Designing a minibinder against a Legionella CheW-like protein

The target is a CheW-like domain-containing protein from Legionella, and the sequence used may be just one domain of it.

Target sequence: MQFEKNIEYSQLRLSKIVEEKQAFIRFVMCGSYYALDFQHVNEVVEIPVITPYPETIPGHLGVVNLSGQILPVLDFTGEYIKINRISSLQNSGLLLVVNFTKDNPFGLIIKHPRRVEAAKKLLTSSTINIDGLPVRILRQCDFDSKENES

Starting binder, a 67-residue helical minibinder: SERLKEVMKEVRKLNVQLIVMAASEEQVKKLNKAFREKFEELRKAKSDKEIDEVVRKYSEKLRAIMN

The predicted pose of the binder on its target:
């Protein structure tokens, strides 16, 4: 009785130790699933008014003022800029504020944020299966060539 | 102050954790409303007593929202 419960608990603990897991925020952008490491998430809030740039900047929708902090809103999929109605995006989801480095936060427009976990050994691939769903893991390098180098 | 900055950081982290656990869009709206209101009160806090009071009131609101 108690001995069998202790064995089951030990096997569960051993399984968790052998299969190191990492926490992610999973979300939807343009009908596809993405995730990024939970440690890089600053906020998940209602979308403030997005101010577009005077001239279109590839990969950018504009800027938001988030309690006095100005940050860019990125169009990672390239699909939001094609819609040509940024005001409709403000009612379409949430703003995920991401910070890979301390001084360069940016926003993504997302739906359906959820905490998920994945085994660290699977994280060598950019797309992994989490709970039966294909999820693309986003890392800093997925943003650096578009944001930091010009 | 250093304590205020740390508490504000923890409140932000807590709100993200609650948003990803929310059962409905209604709950998300309530969580973000409570966060905006209490975060603003926290920014204005001038003493550890005021910080503790804001955190206590925030916790009460969160219990009501998540129940």
């Amino acid at each position: 009785m108690q001995f069998e419960k202790n064995i089951e608990y030990s096997q569960l603990r051993l399984s968790k130790i052998v299969e190191e897991k990492q926490a992610f925020i999973r979300f939807v952008m343009c009908g596809s699933y993405y995730a990024l490491d939970f440690q890089h998430v600053n906020e998940v809030v209602e979308i403030p008014v997005i101010t577009p740039y005077p001239e279109t900047i590839p990969g950018h929708l504009g800027v938001v003022n988030l309690s006095g902090q100005i940050l860019p809103v990125l169009d990672f999929t390239g699909e939001y800029i094609k819609i040509n109605r940024i005001s409709s995006l403000q009612n379409s989801g949430l703003l995920l504020v991401v910070n890979f480095t301390k001084d360069n936060p940016f926003g993504l427009i997302i739906k359906h944020p959820r905490r998920v976990e994945a085994a660290k050994k699977l994280l060598t691939s950019s797309t992994i299966n989490i709970d039966g769903l294909p999820v693309r893991i986003l890392r800093q390098c997925d943003f650096d060539s578009k944001e930091n180098e010009s | 102050s250093e304590r205020l900055k740390e508490v504000m950081k923890e409140v932000r982290k807590l709100n993200v954790q609650l948003i990803v656990m929310a059962a409905s869009e209604e709950q998300v709206k309530k969580l973000n409303k409570a966060f905006r209101e209490k975060f603003e009160e926290l920014r204005k806090a001038k003493s550890d007593k005021e910080i503790d009071e804001v955190v206590r009131k925030y916790s009460e609101k969160l219990r009501a929202i998540m129940n």

The site combines a strand running from Asn42 to Val45, nonpolar side chains such as Ile25 and Phe38, and charged ones including Glu43, Glu46 and Arg115. All structures here are models, so every effect on binding is a prediction rather than a measurement. Each mutant is built from and compared with the parent sequence, the best design up to that point.

1. What does R36G do? Arg36, on the binder's second helix, forms a salt bridge with target Glu46. Prediction: the mutant is a poorer predicted binder. It cannot be placed confidently on the target. Glycine removes the positive charge and tends to loosen helices, and either effect could be responsible.

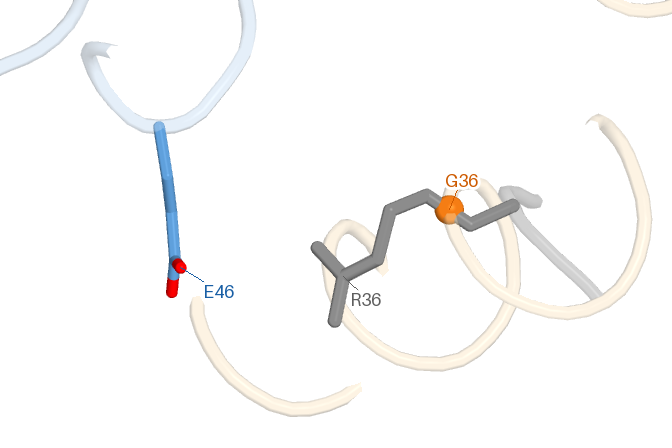
R36G beside target Glu46, with the old side chain in gray, the new in orange and target residues in blue. Only one of the repeated predictions is pictured each time, with dashes for its possible hydrogen bonds; the text follows the consensus of the predictions, so the two can differ.

2. How does V16F+V20I+N32L fare? On the first helix, Val16 contacts target Phe38, Val41, Glu43 and Val44, while Val20 meets target Ile25, Phe38 and Pro113 through Arg115. Asn32, on the second helix, touches target Val45. Prediction: computed binding goes down. No reliable pose emerges. Larger side chains may crowd the interface, but this mutant cannot separate the three effects.

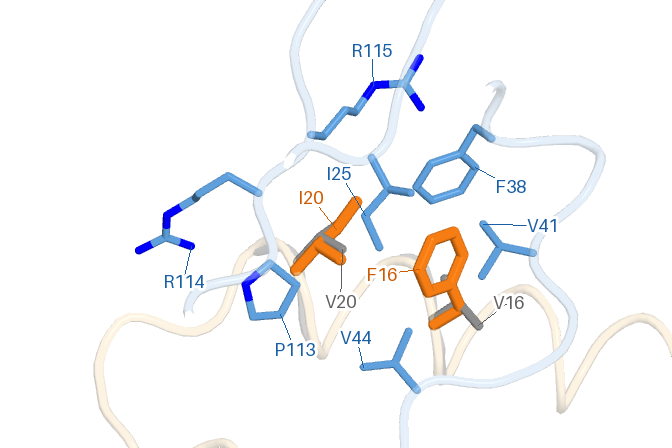
V16F and V20I, laid onto the parent's pose, near target Ile25, Phe38 and Val44.

3. What about N32L alone, replacing the amide that touches target Val45? Prediction: predicted affinity increases greatly, and this becomes the parent sequence. Leu32 lies against target Val45 and Glu46, and binder Asn15 gains a hydrogen bond to the target's Val44 backbone, although contacts with target Val44 and Leu94 are lost elsewhere. Leucine probably suits the nonpolar valine better than asparagine does. The previous mutant's trouble therefore seems to lie at position 16, position 20 or both.

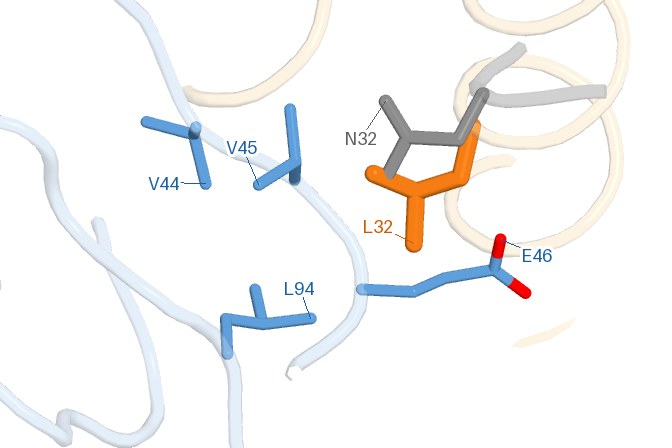
N32L with target Val44, Val45, Glu46 and Leu94.

4. What happens with V20A+F35Y? Val20 sits against target Ile25, Phe38 and Pro113 through Arg115; Phe35, on the second helix, has no consistent partner on the target. Prediction: the modelled interface improves, and both mutations are kept. The binder shifts, Ala20 makes a backbone-to-backbone hydrogen bond with target Arg115, and Tyr35 hydrogen-bonds to target Glu43. A smaller residue may let the backbones approach, though either mutation could account for the gain.

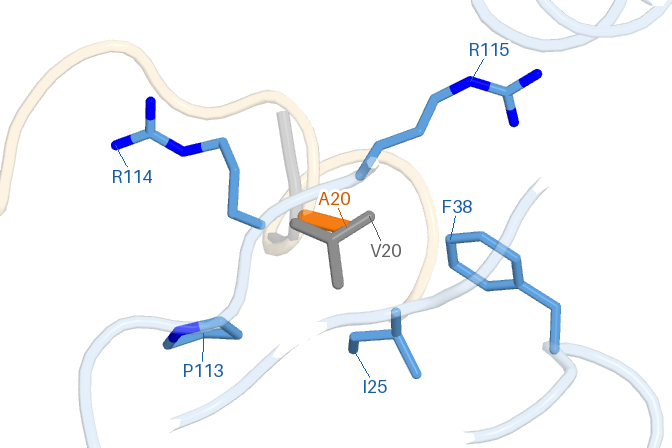
V20A near target Ile25, Phe38 and Arg115, with the old binder laid onto the new pose.

5. Does S59L make a difference? Ser59, on the third helix, touches target Asn6. Prediction: the mutation is predicted to be tolerated, with no clear gain, so the parent sequence stays. Leu59 rests on target Phe3 instead, apparently an even exchange.

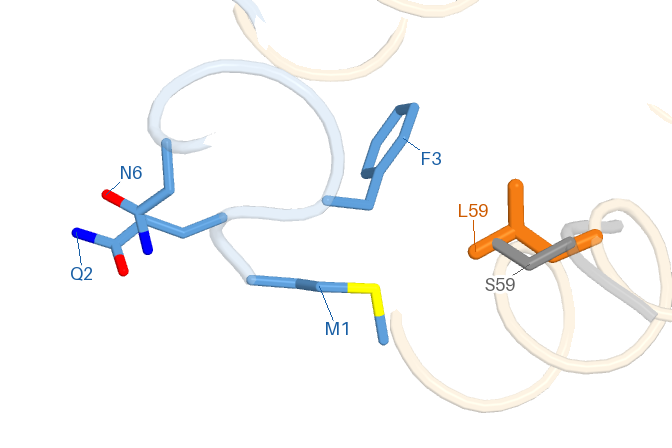
S59L beside target Phe3 and Asn6.

6. What is the effect of E25H? Binder Glu25, on the second helix, only grazes target His112. Prediction: computed binding goes down sharply. The pose moves, and His25 finds no lasting target contact. So faint an original contact does not explain the drop, though losing a negative charge near the start of a helix could matter.

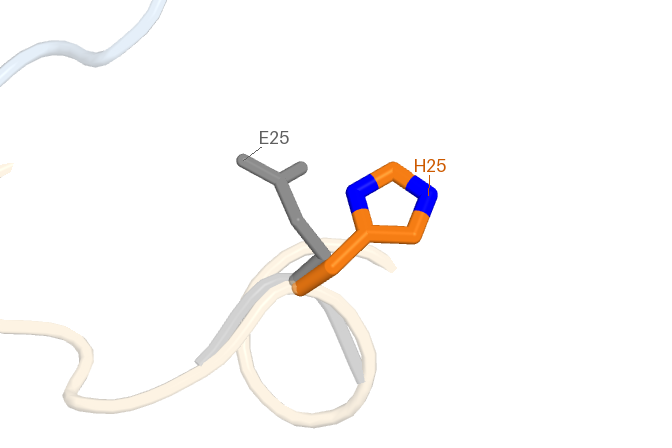
E25H with the old binder laid onto the new pose and no target residue close enough to draw.

7. Where does A20I lead? Ala20 touches target Ile25, Phe38, Arg114 and Arg115, and bonds to the Arg115 backbone. Prediction: this is a much poorer predicted binder. Ile20 touches the same residues, but the backbone hydrogen bond disappears, as does binder Met21's contact with target Arg115. Valine also lacked that bond, suggesting that branched side chains here hold the backbones apart.

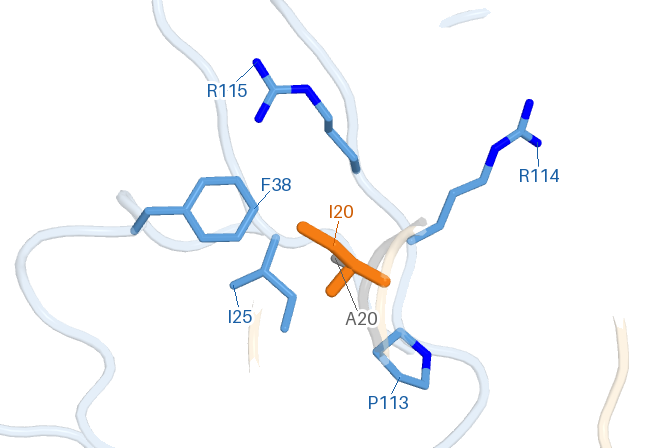
A20I among target Ile25, Phe38, Arg114 and Arg115.

8. How does I19V compare? Ile19, on the first helix, lies against target Val44 and Pro113. Prediction: predicted affinity increases, and the mutation joins the parent sequence. Val19 keeps both partners, while binder Lys13 gains a hydrogen bond to the target's Val41 backbone. Trimming one carbon may let the helix settle more comfortably.

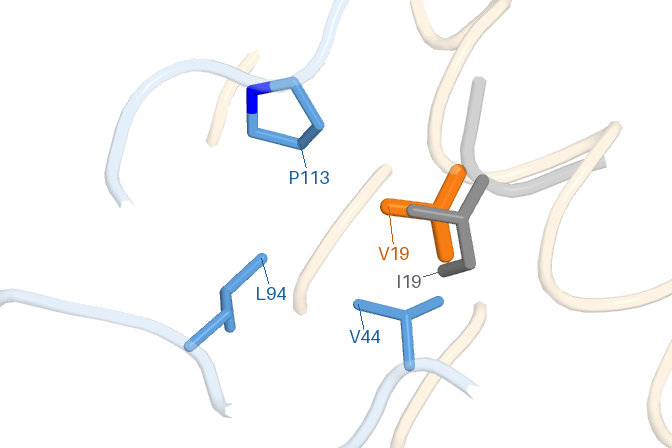
I19V with target Val44, Leu94 and Pro113.

9. What comes of M21D+A23E+F39M? Met21, at the end of the first helix, touches target Arg115. Ala23 in the following loop and Phe39 on the second helix make no regular target contact. Prediction: the combination is predicted to be advantageous, and all three mutations are carried forward. Asp21 forms a salt bridge with target Arg115, while Glu23 and Met39 still have no steady partner and Ala20 loses touch with target Arg114. The charge pair is a plausible explanation, but it is not tested alone.

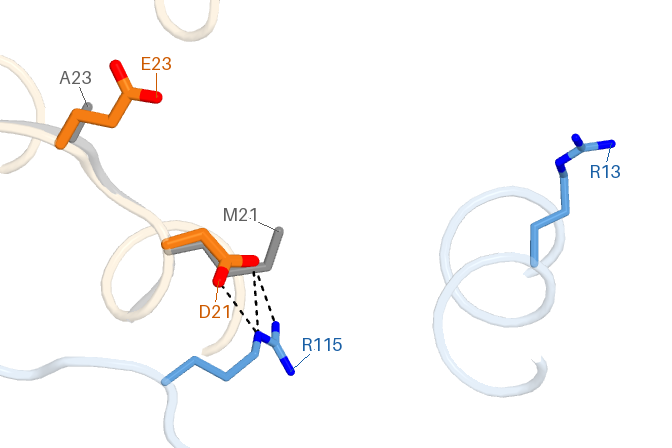
M21D and A23E with target Arg13 and Arg115.

10. Does L14I change anything? Leu14, on the first helix, contacts target Ile7. Prediction: computed binding is essentially unchanged, and leucine stays. Ile14 touches target Asn6 instead, so the Ile7 contact looks dispensable.

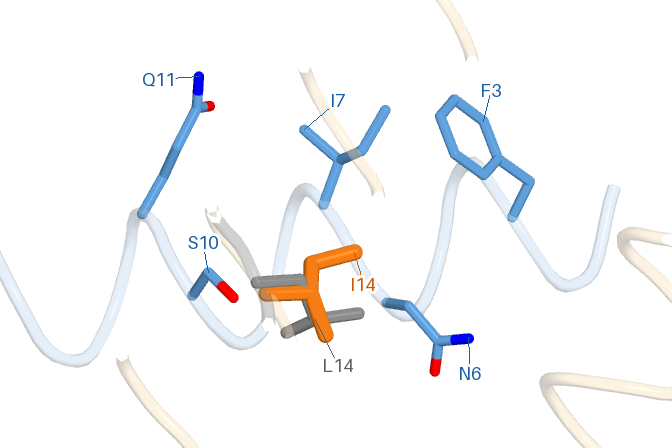
L14I near target Phe3, Asn6 and Ile7.

11. What does A20I+V55K+A64M do? Ala20 meets target Ile25, Phe38 and Arg115, with its backbone bond to the latter. On the third helix, Val55 touches target Phe3 and Ala64 has no consistent contact. Prediction: the modelled interface deteriorates severely. The binder shifts, the backbone bond goes again, and neither Lys55 nor Met64 engages the target. Binder Lys13, Leu14 and Gln17 lose contacts too. A20I could suffice, given its earlier result alone, but the others may contribute.

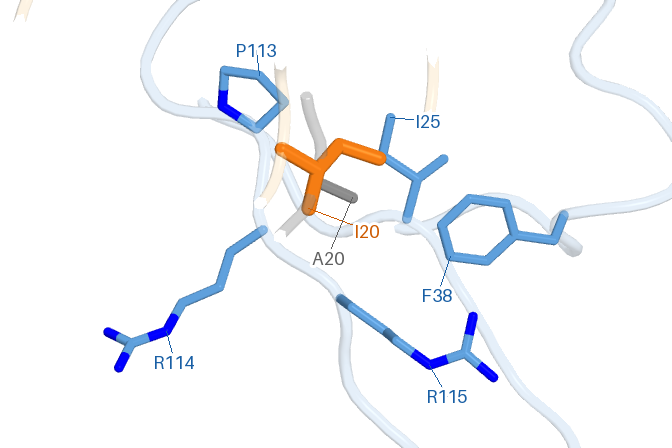
A20I with target Ile25, Phe38 and Pro113 through Arg115.

12. How does K9Q+V16W+Q17Y fare? Lys9, on the first helix, has no steady target partner. Val16 nestles among target Phe38, Val41, Glu43 and Val44, and Gln17 touches target Phe38 and hydrogen-bonds to target Arg115. Prediction: predicted affinity decreases steeply. The model gives no trustworthy pose. Tryptophan may be too large for position 16, echoing the mutant with phenylalanine there, but neither aromatic is tested alone.

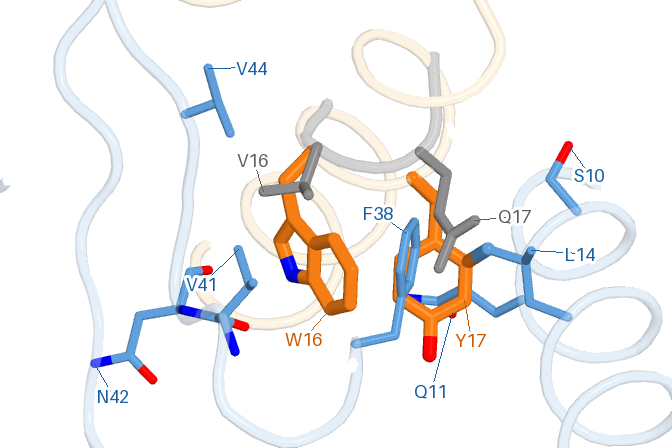
V16W and Q17Y near target Phe38, Val41 and Val44.

13. What about L14I+N15Y? Leu14 touches target Ile7, and Asn15 hydrogen-bonds to the target's Val44 backbone. Prediction: the pair is predicted to be damaging. Neither new residue holds a target contact. Since L14I alone was neutral, N15Y is the likelier cause: a short amide can pair with the edge of a strand where a long aromatic side chain may not.

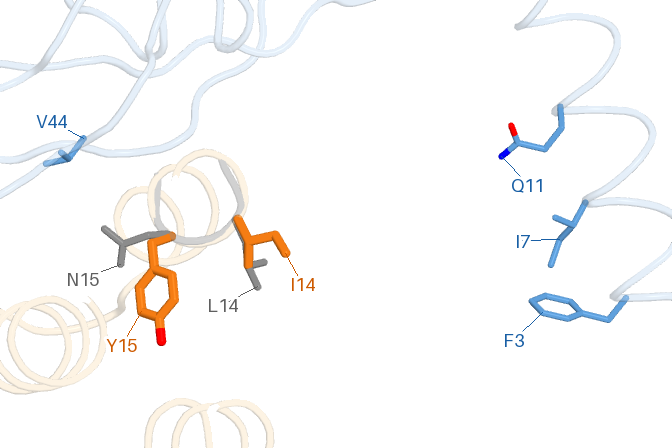
L14I and N15Y with target Phe3, Ile7 and Val44.

14. What follows from K9E, a charge reversal at a position with no regular target contact? Prediction: predicted affinity holds about level, and the parent sequence is retained. Glu9 has no steady partner either, which probably explains why the charge matters so little.

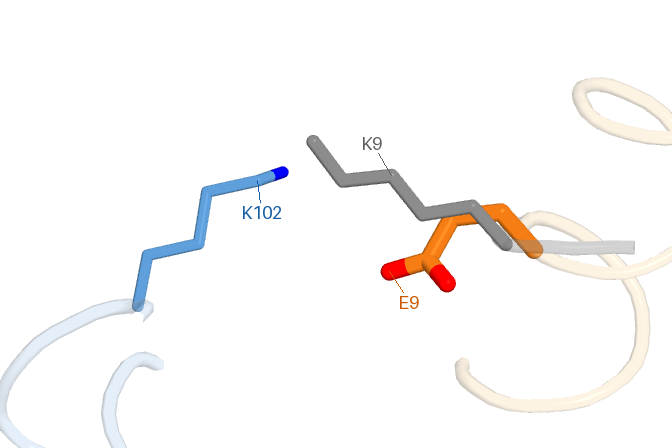
K9E with target Lys102.

15. What is the effect of R3V+K13I? Both lie on the first helix, where Arg3 makes no lasting target contact and Lys13 hydrogen-bonds to the backbone of target Gln39 and Val41. Prediction: the mutant is neither a better nor a poorer predicted binder, and is not adopted. Neither new residue engages the target and binder Leu14 leaves target Ile7, while binder Glu25 gains a hydrogen bond to target His112. The lysine's bonds seem expendable, or else the new bond offsets them.

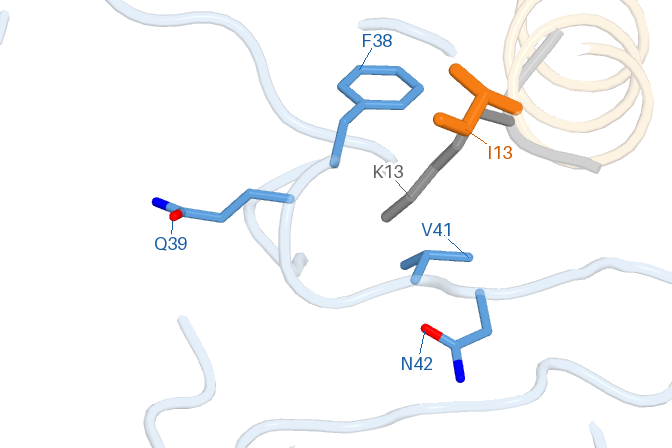
K13I beside target Phe38, Gln39, Val41 and Asn42.

16. How does V16I compare? Val16 is surrounded by target Phe38, Val41, Glu43 and Val44. Prediction: computed binding hardly moves, so valine stays. Ile16 keeps the same neighbors, though binder Lys13 loses its bond to target Val41. There appears to be room for one more carbon, but no reward for it.

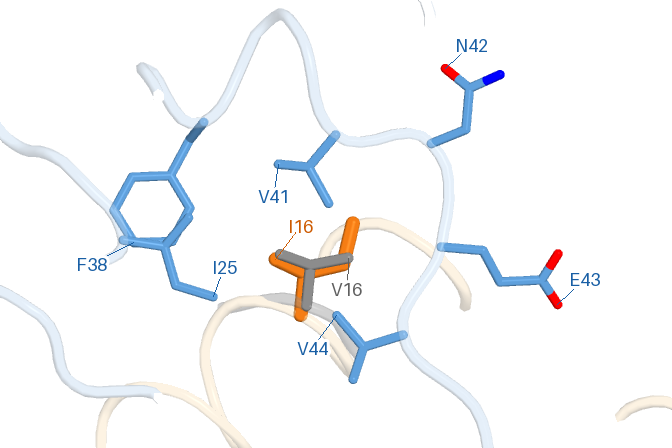
V16I among target Phe38, Val41, Glu43 and Val44.

17. What happens with R12T+V16N+V55Y? Arg12, on the first helix, forms a salt bridge with target Glu43. Val16 occupies its largely nonpolar patch around target Phe38 and Val44, and Val55 touches target Phe3. Prediction: the modelled interface deteriorates. The pose shifts, Thr12 merely brushes target Asn42 and Glu43, and Tyr55 has no stable contact. Asn16 hydrogen-bonds to the backbone of target Asn42 and Val44, but this apparently cannot make up for the lost salt bridge and nonpolar contacts. The blame cannot be assigned to one mutation.

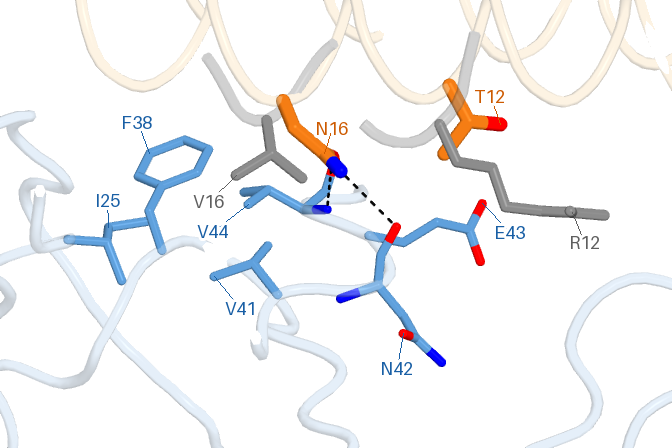
V16N and R12T near target Phe38, Asn42, Glu43 and Val44.

18. What does Y35F do? Tyr35 hydrogen-bonds to target Glu43 and lies against it and target Val45. Prediction: the change is predicted to be tolerated without benefit, and tyrosine stays. Phe35 keeps only the Val45 contact. The hydroxyl thus seems to add little, which points to V20A as the main source of the gain from V20A+F35Y, although the parent sequence has changed since.

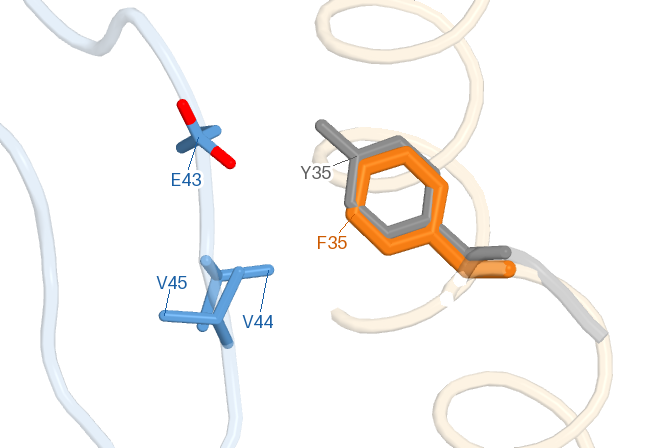
Y35F with target Glu43, Val44 and Val45.

The best design overall is mutant 9, which carries I19V+V20A+M21D+A23E+N32L+F35Y+F39M. It is a far better predicted binder than the start, and its interface is modelled with confidence.

Final sequence: SERLKEVMKEVRKLNVQLVADAESEEQVKKLLKAYREKMEELRKAKSDKEIDEVVRKYSEKLRAIMN

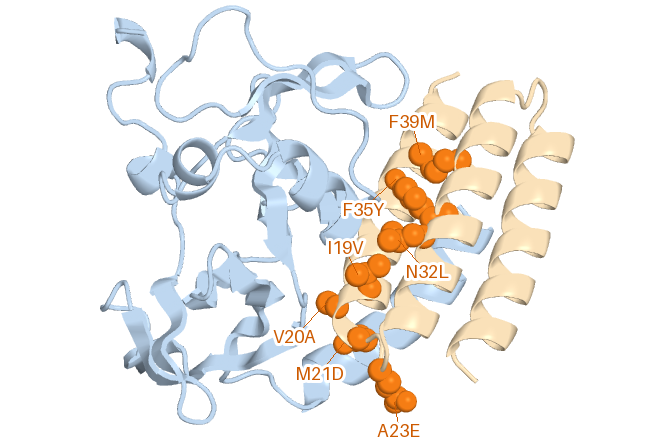
The final complex, with the target in pale blue, the binder in pale orange and side chains that differ from the start as orange spheres.

What does this target want from a binder? The predictions favor compact nonpolar side chains along the first helix: valine or isoleucine at 16 against target Phe38 and Val44, valine at 19 against target Val44 and Pro113, and alanine at 20, where the backbone can pair with target Arg115. On the second helix they strongly favor leucine at 32 over target Val45, and accept tyrosine or phenylalanine at 35.

Around this core, they favor keeping binder Asn15 for the target's Val44 backbone and Arg36 for target Glu46. Binder Arg12 and Asp21 complement target Glu43 and Arg115, though the evidence for both comes from combined mutations. Binder positions 9, 14 and 59 accept the substitutions tried.

The predictions argue against isoleucine at 20, glycine at 36 and histidine in place of binder Glu25. Less directly, they also discourage large aromatics at 15 and 16.